The target is a DsrE family protein from Halobacteria.

Target sequence: MRTVLHCSAGAPDAQRHALANAANLLADETVALSAVAVVFNGDGVEAVRADSSVADDVRGLLARTPEETNAADAPSIEVCACGNSLAGRDIPADELVYGVDVVSSGVGELTRRQADGYAYVKAP

Starting nanobody (VHH), numbered sequentially along the chain: QLQLVESGGGLVQAGGSLRLSCTASGSADPMGWFRQGPGKEREFVAYINFKDYSIYYADSVKGRFTISRDNAKNTLYLQMNSLKSEDTAVYYCAAGEPGKNEFNVWGKGTRVTVSS

A model of the two together, with the target as the first chain:
Amino acid sequence: MRTVLHCSAGAPDAQRHALANAANLLADETVALSAVAVVFNGDGVEAVRADSSVADDVRGLLARTPEETNAADAPSIEVCACGNSLAGRDIPADELVYGVDVVSSGVGELTRRQADGYAYVKAP
Amino acid sequence: QLQLVESGGGLVQAGGSLRLSCTASGSADPMGWFRQGPGKEREFVAYINFKDYSIYYADSVKGRFTISRDNAKNTLYLQMNSLKSEDTAVYYCAAGEPGKNEFNVWGKGTRVTVSS
Repeated sequence: MRTVLHCSAGAPDAQRHALANAANLLADETVALSAVAVVFNGDGVEAVRADSSVADDVRGLLARTPEETNAADAPSIEVCACGNSLAGRDIPADELVYGVDVVSSGVGELTRRQADGYAYVKAP
Repeated sequence: QLQLVESGGGLVQAGGSLRLSCTASGSADPMGWFRQGPGKEREFVAYINFKDYSIYYADSVKGRFTISRDNAKNTLYLQMNSLKSEDTAVYYCAAGEPGKNEFNVWGKGTRVTVSS
């Protein structure tokens, strides 16, 4: 299964919840997960600034590795930021958490992933 | 292939200090430290972005840990002061190879045990 979580919220508690949902999905043994992506757009892009209050949660998510026995089949983990939202907020890409991918538009990325078989989850 | 070798782990009393080292066999940017405590997920500790020398620390280690680099020796350091039992973990050096946007190279880790 592949899942894309979408967060557009500016409140840190909501952003932390979105990141916690990704972590919970990775830990859920009832889900045969092969990929998870978290897409931030709108006010949500503040979450992936290198100095945001949730930046440690972003770094922690990107550093997660499945148990050693599953290393070859480990799910891919991605965090994406909407480039249009970043530009509109004057946030340069080099001020983001290392490992965050900048995509042209958040809604474009969500559309592309759903067309590629990702299940969509608004989070929150 | 870029390789990372950690050293400096050991047993230390709470309140004590320890310095970890990580030597890289080639170019890497950024470089950092992560750790995995018993029964826990691997978590971020600190990293340096060498382009602009930006340094980032996890909240749990700010003010106690200092990350630094010796460019001439291609070596990353983690000075750990005021150690707590919660700092007990295997500490991993990690790096991004040129052209990557991820920590894609990891060392084997060095164990740190903080006794009360």

All structures here are models, and every effect on binding is predicted from those models rather than measured.

Round 1. Once N101S is introduced, the predicted interaction between binder and target weakens. In the starting design, binder Asn101 hydrogen-bonds to the target backbone at Gly99 and Val100, rests against Gly99, and also hydrogen-bonds to target Asp101. The serine variant cannot be placed on the target reliably, so its contacts are unknown. A short hydroxyl side chain probably cannot span this loop as the amide does. The starting design remains the parent, the best design so far and the one on which the next substitution is made.

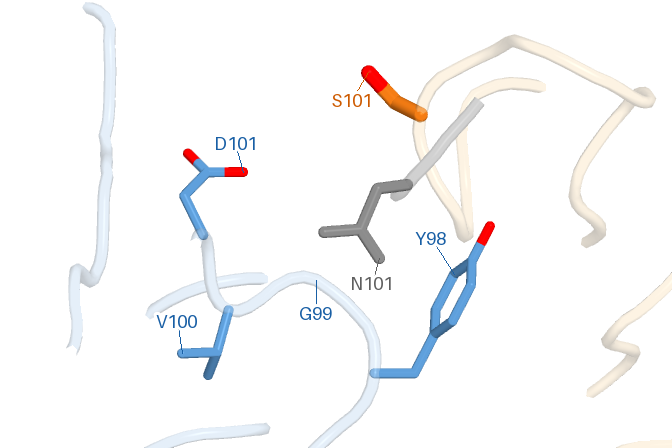
N101S laid onto the parent's pose, with the old side chain in gray, the new one in orange, and target Tyr98, Gly99, Val100 and Asp101 in blue. Here and below, any dashes link polar atoms that lie close in one sampled model; only those that persist from model to model count as bonds in the text.

Round 2. N101H is evaluated for its effect on binding, and the prediction is unfavorable. Histidine can donate and accept hydrogen bonds, as asparagine can, but this variant also yields no trustworthy pose. With both a smaller and a larger polar residue falling short, the target loop appears to suit the particular length and geometry of the amide. The binder keeps Asn101.

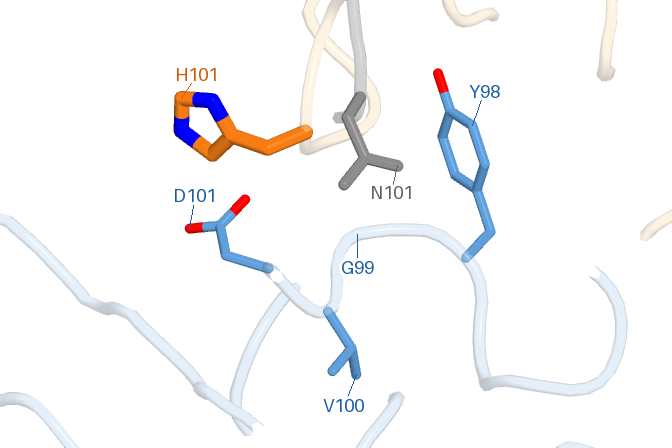
N101H overlaid on the parent's pose, beside target Tyr98, Gly99, Val100 and Asp101.

Round 3. A quick pass on P30F suggests that it hurts predicted binding. Binder Pro30 lies against target Tyr98 in the parent, whereas the position of the phenylalanine variant is uncertain. Aromatic rings often pair well, but binder Tyr47 and Phe103 already touch this tyrosine, and there may be no room for another large ring. Pro30 stays.

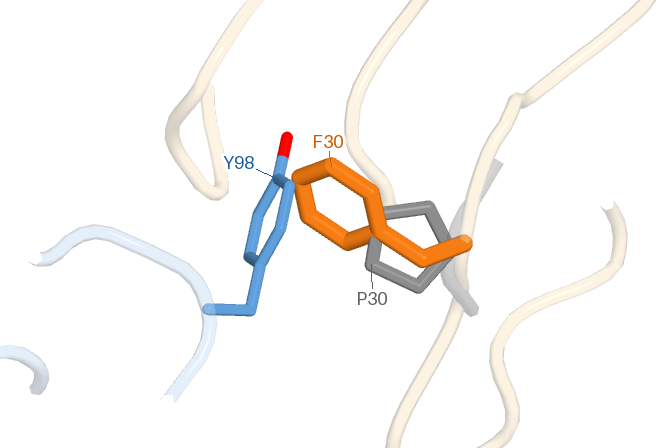
P30F placed on the parent's pose, with target Tyr98.

Round 4. As a result of G96D, predicted affinity decreases. Binder Gly96 only grazes target Tyr98, and the aspartate variant has no dependable pose to compare with it. One plausible cost is that a carboxylate is pushed into a tight space beside an aromatic ring, where it would shed water without finding a charged partner. The parent is unchanged.

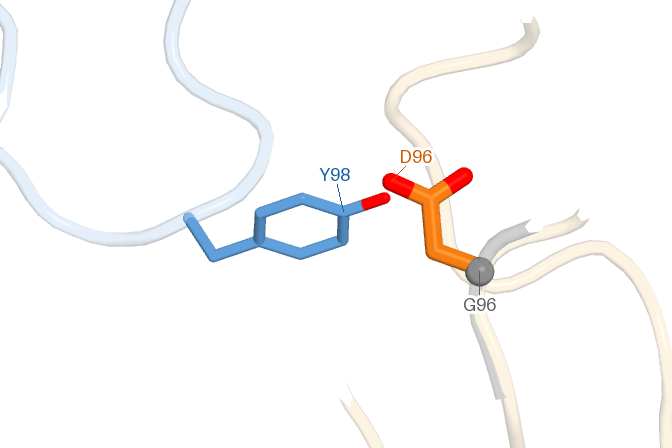
G96D superimposed on the parent's pose, next to target Tyr98.

Round 5. Once E102R is introduced, the modelled interaction strengthens greatly. Binder Glu102 contributes only a hydrogen bond from its backbone to target Tyr98. Arginine keeps that bond, adds a hydrogen bond to the backbone of target Gly99, and forms a salt bridge with target Asp101. Nearby, binder Lys100 loses its backbone hydrogen bond to Tyr98. The charge reversal likely accounts for much of the gain, since an acid near the target's aspartate gives way to a long, positive side chain that can pair with it. E102R is carried forward.

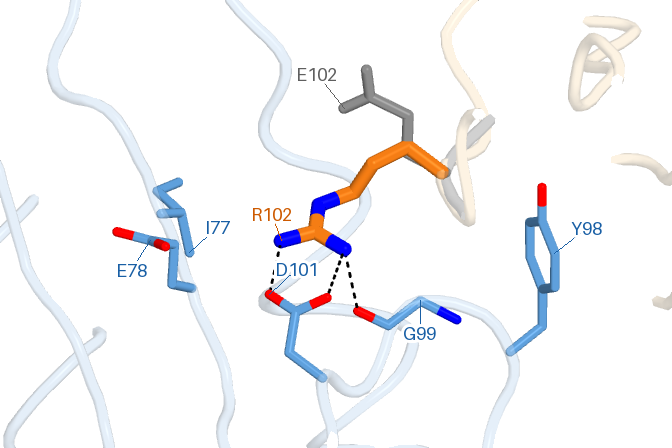
E102R with target Ile77, Glu78, Tyr98, Gly99 and Asp101.

Round 6. S54K is assessed for its effect on binding, and the computed call is favorable. Binder Ser54 has no consistent contact with the target, while the longer lysine just reaches target Glu95. So light a touch explains little by itself, but target Asp94 and Glu95 make this loop acidic, and a positive charge can be attracted without forming a fixed salt bridge. The parent becomes E102R/S54K.

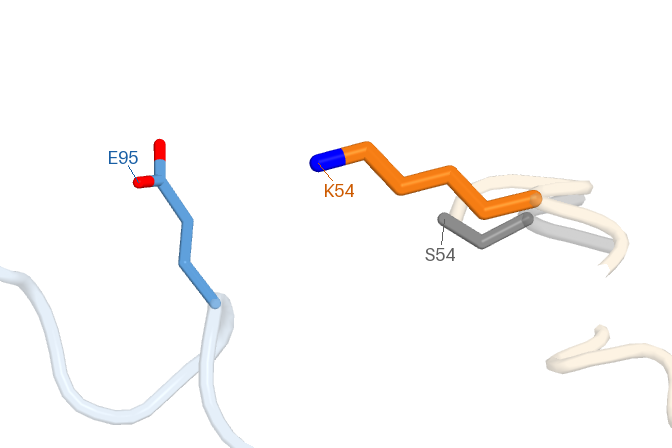
S54K beside target Glu95.

Round 7. On a quick pass, P30A seems neutral for predicted binding. Alanine sits against target Tyr98 as proline does, so a small nonpolar side chain appears sufficient here. Elsewhere, binder Asn101 loses its packing against target Gly99 and its hydrogen bond to target Asp101, with no evident net cost. As there is no gain, the parent keeps Pro30.

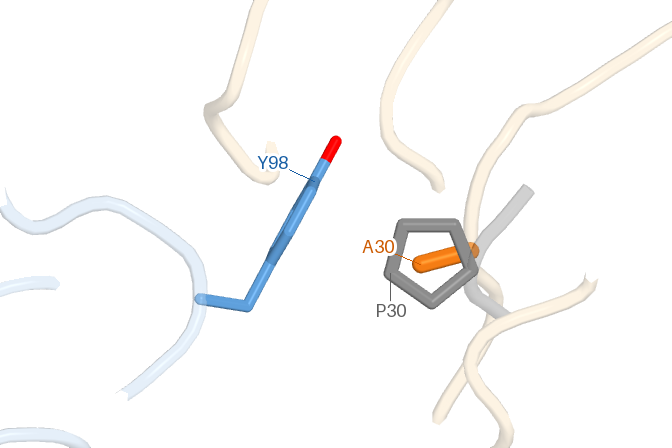
P30A beside target Tyr98.

Round 8. As a result of N49L, predicted affinity increases. Binder Asn49 does not steadily engage the target, whereas leucine settles against target Tyr98. Other binder residues gain hydrogen bonds too: Tyr47 to target Arg59, and Lys54 to the backbone of target Asp94. Leucine is close to asparagine in size but nonpolar, which probably suits the cluster of rings around Tyr98 better than an amide does. The parent becomes E102R/S54K/N49L.

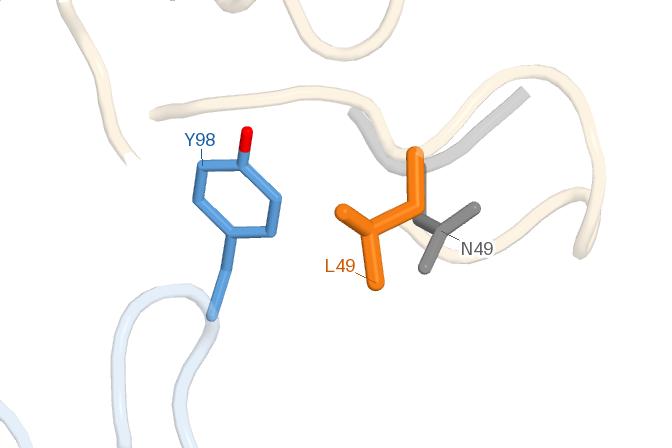
N49L with target Tyr98.

Round 9. Once P30A is introduced, now alongside binder Leu49, the predicted interaction persists essentially unaltered. Alanine again takes over proline's contact with target Tyr98. Binder Arg42 gains packing against target Ala63, while the hydrogen bonds from binder Lys54 to target Asp94 and from binder Asn101 to target Asp101 disappear. Alanine is thus tolerated in both parents, which fits the idea that the trouble with phenylalanine is its bulk. The substitution is not kept.

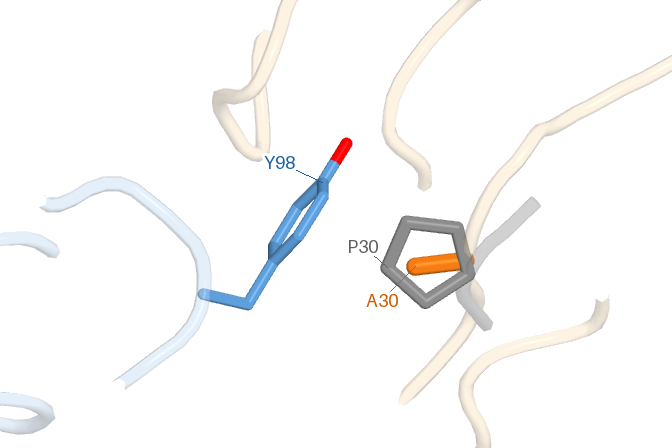
P30A in the Leu49 parent, with target Tyr98.

Round 10. G96K is evaluated for its effect on binding, and the prediction is strongly unfavorable. Lysine presses against target Tyr98, which glycine hardly reaches. However, binder Asn101 loses its hydrogen bonds to the backbone of target Gly99 and Val100, along with its packing against Gly99. The added side chain seems to act as a wedge, making a contact of its own while disturbing more valuable ones nearby. The binder keeps Gly96.

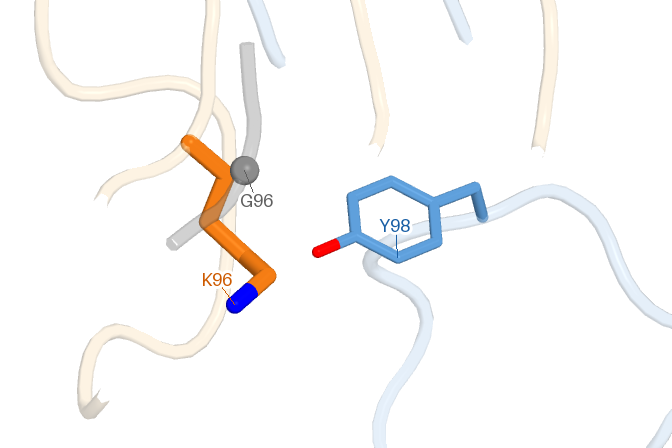
G96K next to target Tyr98.

Round 11. A quick pass on L49I suggests little change in predicted binding. Binder Leu49 touches target Tyr98, but isoleucine, which branches closer to the backbone, makes no lasting contact with the target. The contacts do not explain why this costs so little. It may be that the benefit at position 49 comes more from replacing a polar residue with a hydrophobic one than from reaching Tyr98 itself. Leu49 stays in the parent.

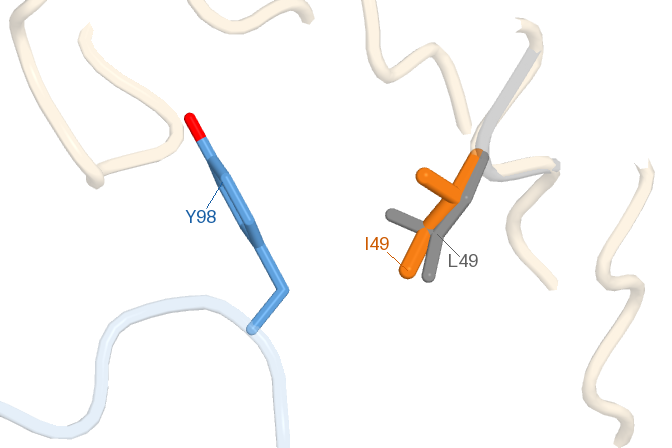
L49I with target Tyr98.

Round 12. As a result of Y56D, expected affinity decreases. Binder Tyr56 lies across target Ala50 and Arg59. The aspartate that replaces it still touches Arg59 and even forms a salt bridge with it, but no longer reaches Ala50. A charge pair must pay for the water it displaces, and this one apparently does not make up for the broad surface of the ring. The parent retains Tyr56.

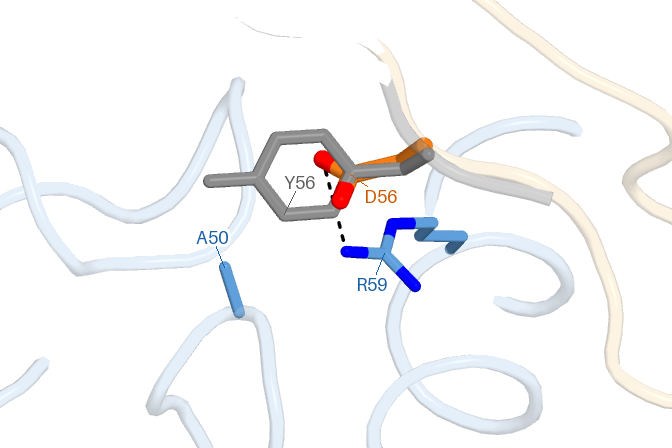
Y56D with target Ala50 and Arg59.

Round 13. Once G96I is introduced, the modelled interaction weakens sharply. Isoleucine makes fuller contact with target Tyr98 than glycine does, but binder Tyr47 loses both its packing against that residue and its hydrogen bond to the Tyr98 backbone. Binder Asn101 also loses its bond to the backbone of target Gly99. Acidic, basic and hydrophobic replacements all do worse than glycine, which points to a shortage of space more than to any one chemistry. Gly96 stays.

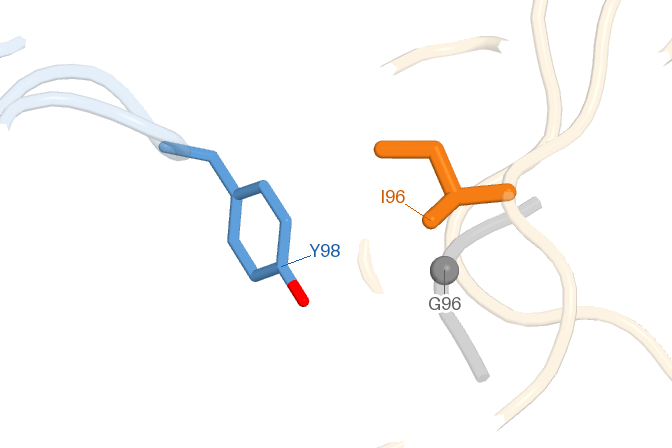
G96I beside target Tyr98.

Round 14. Y53R is assessed for its effect on binding, and the computed call is neutral. Neither tyrosine nor arginine at binder position 53 makes a stable contact with the target. In contrast to neighboring position 54, positive charge brings no benefit here, presumably because it helps only when it lies near an acidic partner. The parent is unchanged.

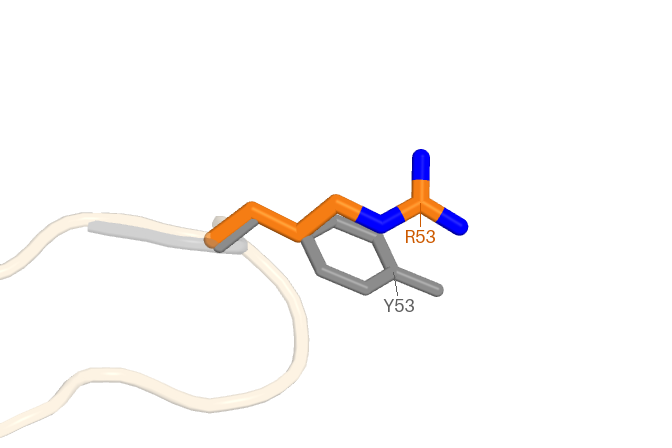
Y53R, with no target residue near enough to be drawn.

Round 15. On a quick pass, Y47D seems to leave predicted binding about where it is. Binder Tyr47 packs against target Arg59 and Tyr98, and hydrogen-bonds to Arg59 and the Tyr98 backbone. Aspartate merely brushes Arg59. In addition, binder Phe44 loses contact with target Asp56, and binder Leu49 with Tyr98. These losses would suggest a penalty, so the contacts leave the outcome unexplained. A residue that looks well connected in a model is not necessarily essential. With nothing gained, Tyr47 is kept.

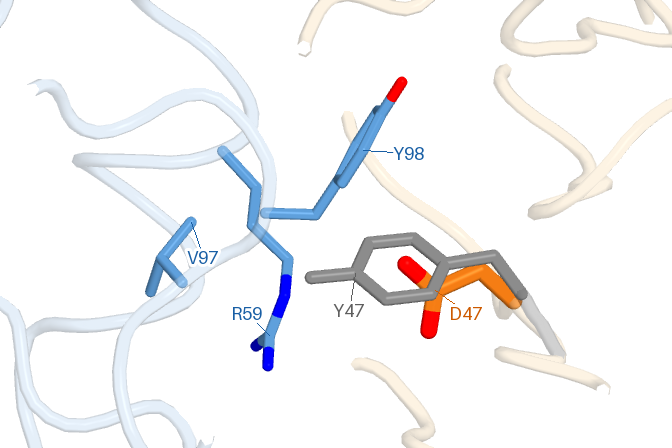
Y47D with target Arg59, Val97 and Tyr98.

Round 16. As a result of F103Y, predicted affinity decreases. Both rings at binder position 103 rest against target Tyr98, so the contacts show no clear cause. The only chemical difference is a hydroxyl group, which may crowd the site or be partly buried without a hydrogen-bond partner. The parent keeps Phe103.

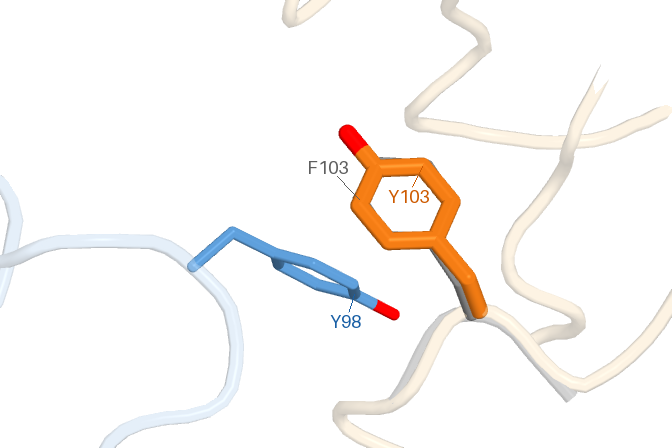
F103Y next to target Tyr98.

Round 17. Once F103R is introduced, the computed interaction becomes far weaker. Arginine gives up phenylalanine's packing against target Tyr98 for a hydrogen bond to the backbone of target Gly99 and a salt bridge with target Asp101. The binder shifts: its Phe34 now touches target Arg59, while its Tyr47 loses its packing and hydrogen bond with Arg59 and its bond to the Tyr98 backbone. Arginine finds these same partners from position 102, where it sacrifices no aromatic packing. Here it removes a ring that probably helps to seat the binder. The substitution is dropped.

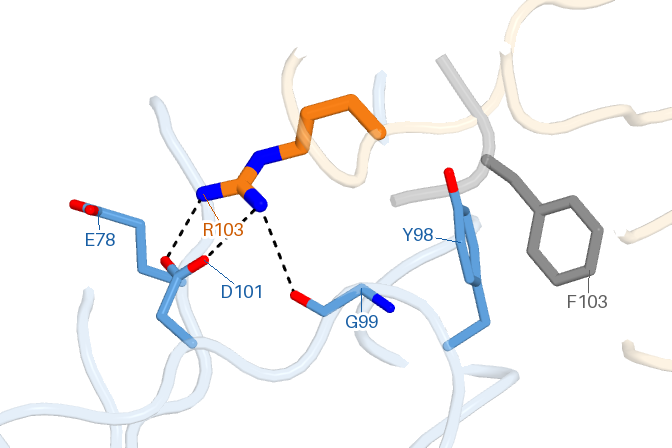
F103R with the parent laid onto the new pose, showing target Glu78, Tyr98, Gly99 and Asp101.

Round 18. Y56L is evaluated for its effect on binding, and the prediction is unfavorable. Leucine only skims target Ala50 and Arg59, both of which binder Tyr56 packs against. A hydrogen bond appears elsewhere, between binder Tyr92 and target Glu67, but does not offset the change. Taken with the aspartate variant, this suggests that the site favors the reach and flat face of a ring over charge or hydrophobicity alone. Tyr56 stays.

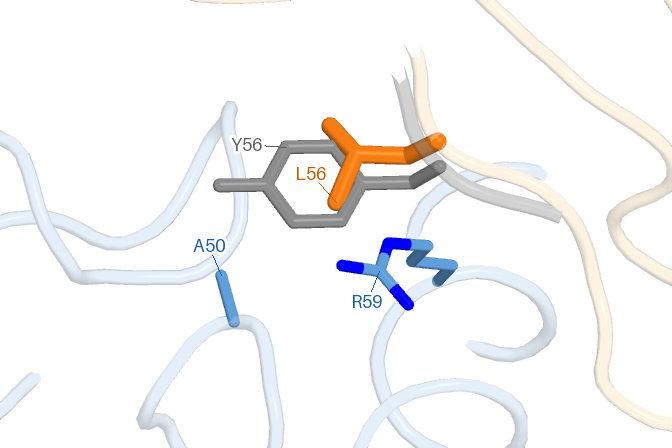
Y56L with target Ala50 and Arg59.

The best design in the series is E102R/S54K/N49L, which has a confidently modelled interface and is predicted to bind far better than the starting design.

Its sequence is: QLQLVESGGGLVQAGGSLRLSCTASGSADPMGWFRQGPGKEREFVAYILFKDYKIYYADSVKGRFTISRDNAKNTLYLQMNSLKSEDTAVYYCAAGEPGKNRFNVWGKGTRVTVSS

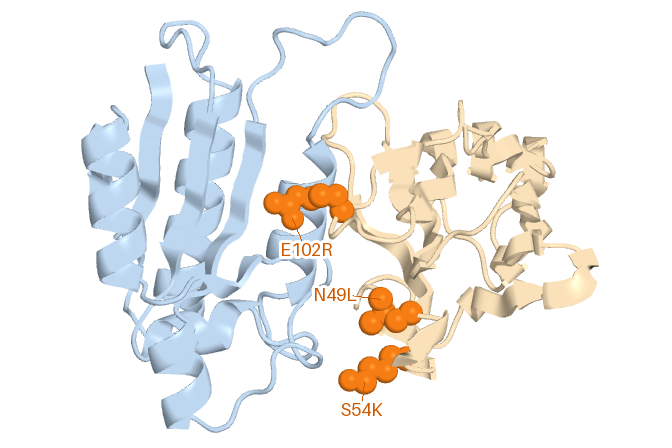
The whole final complex, with the target in pale blue, the binder in pale orange, and the side chains changed by E102R/S54K/N49L as orange spheres.

The predictions favor a binder that surrounds target Tyr98 with closely fitting, mostly nonpolar groups and hydrogen-bonds to the backbone just beyond it. On the binder, that means phenylalanine at 103, asparagine at 101, a compact residue such as proline or alanine at 30, and glycine at 96 to leave room. Position 49 prefers a hydrophobic side chain, with leucine and isoleucine about equal. Positive charge is favored where it faces the target's acids, above all arginine at 102 opposite target Asp101, and also lysine at 54 near target Asp94 and Glu95.

Along the target helix, the predictions favor tyrosine at binder position 56, spanning target Arg59 and the nearby Ala50. Binder Phe34, Glu41, Phe44 and Trp106 also line this helix, though their importance is untested. Binder Tyr47 tolerates aspartate despite its contacts, and position 53 tolerates arginine. The changes to avoid are adding bulk at binder positions 30 or 96, swapping the amide at 101 for serine or histidine, adding a hydroxyl at 103, and giving up the ring at 56 or 103, even in exchange for a salt bridge.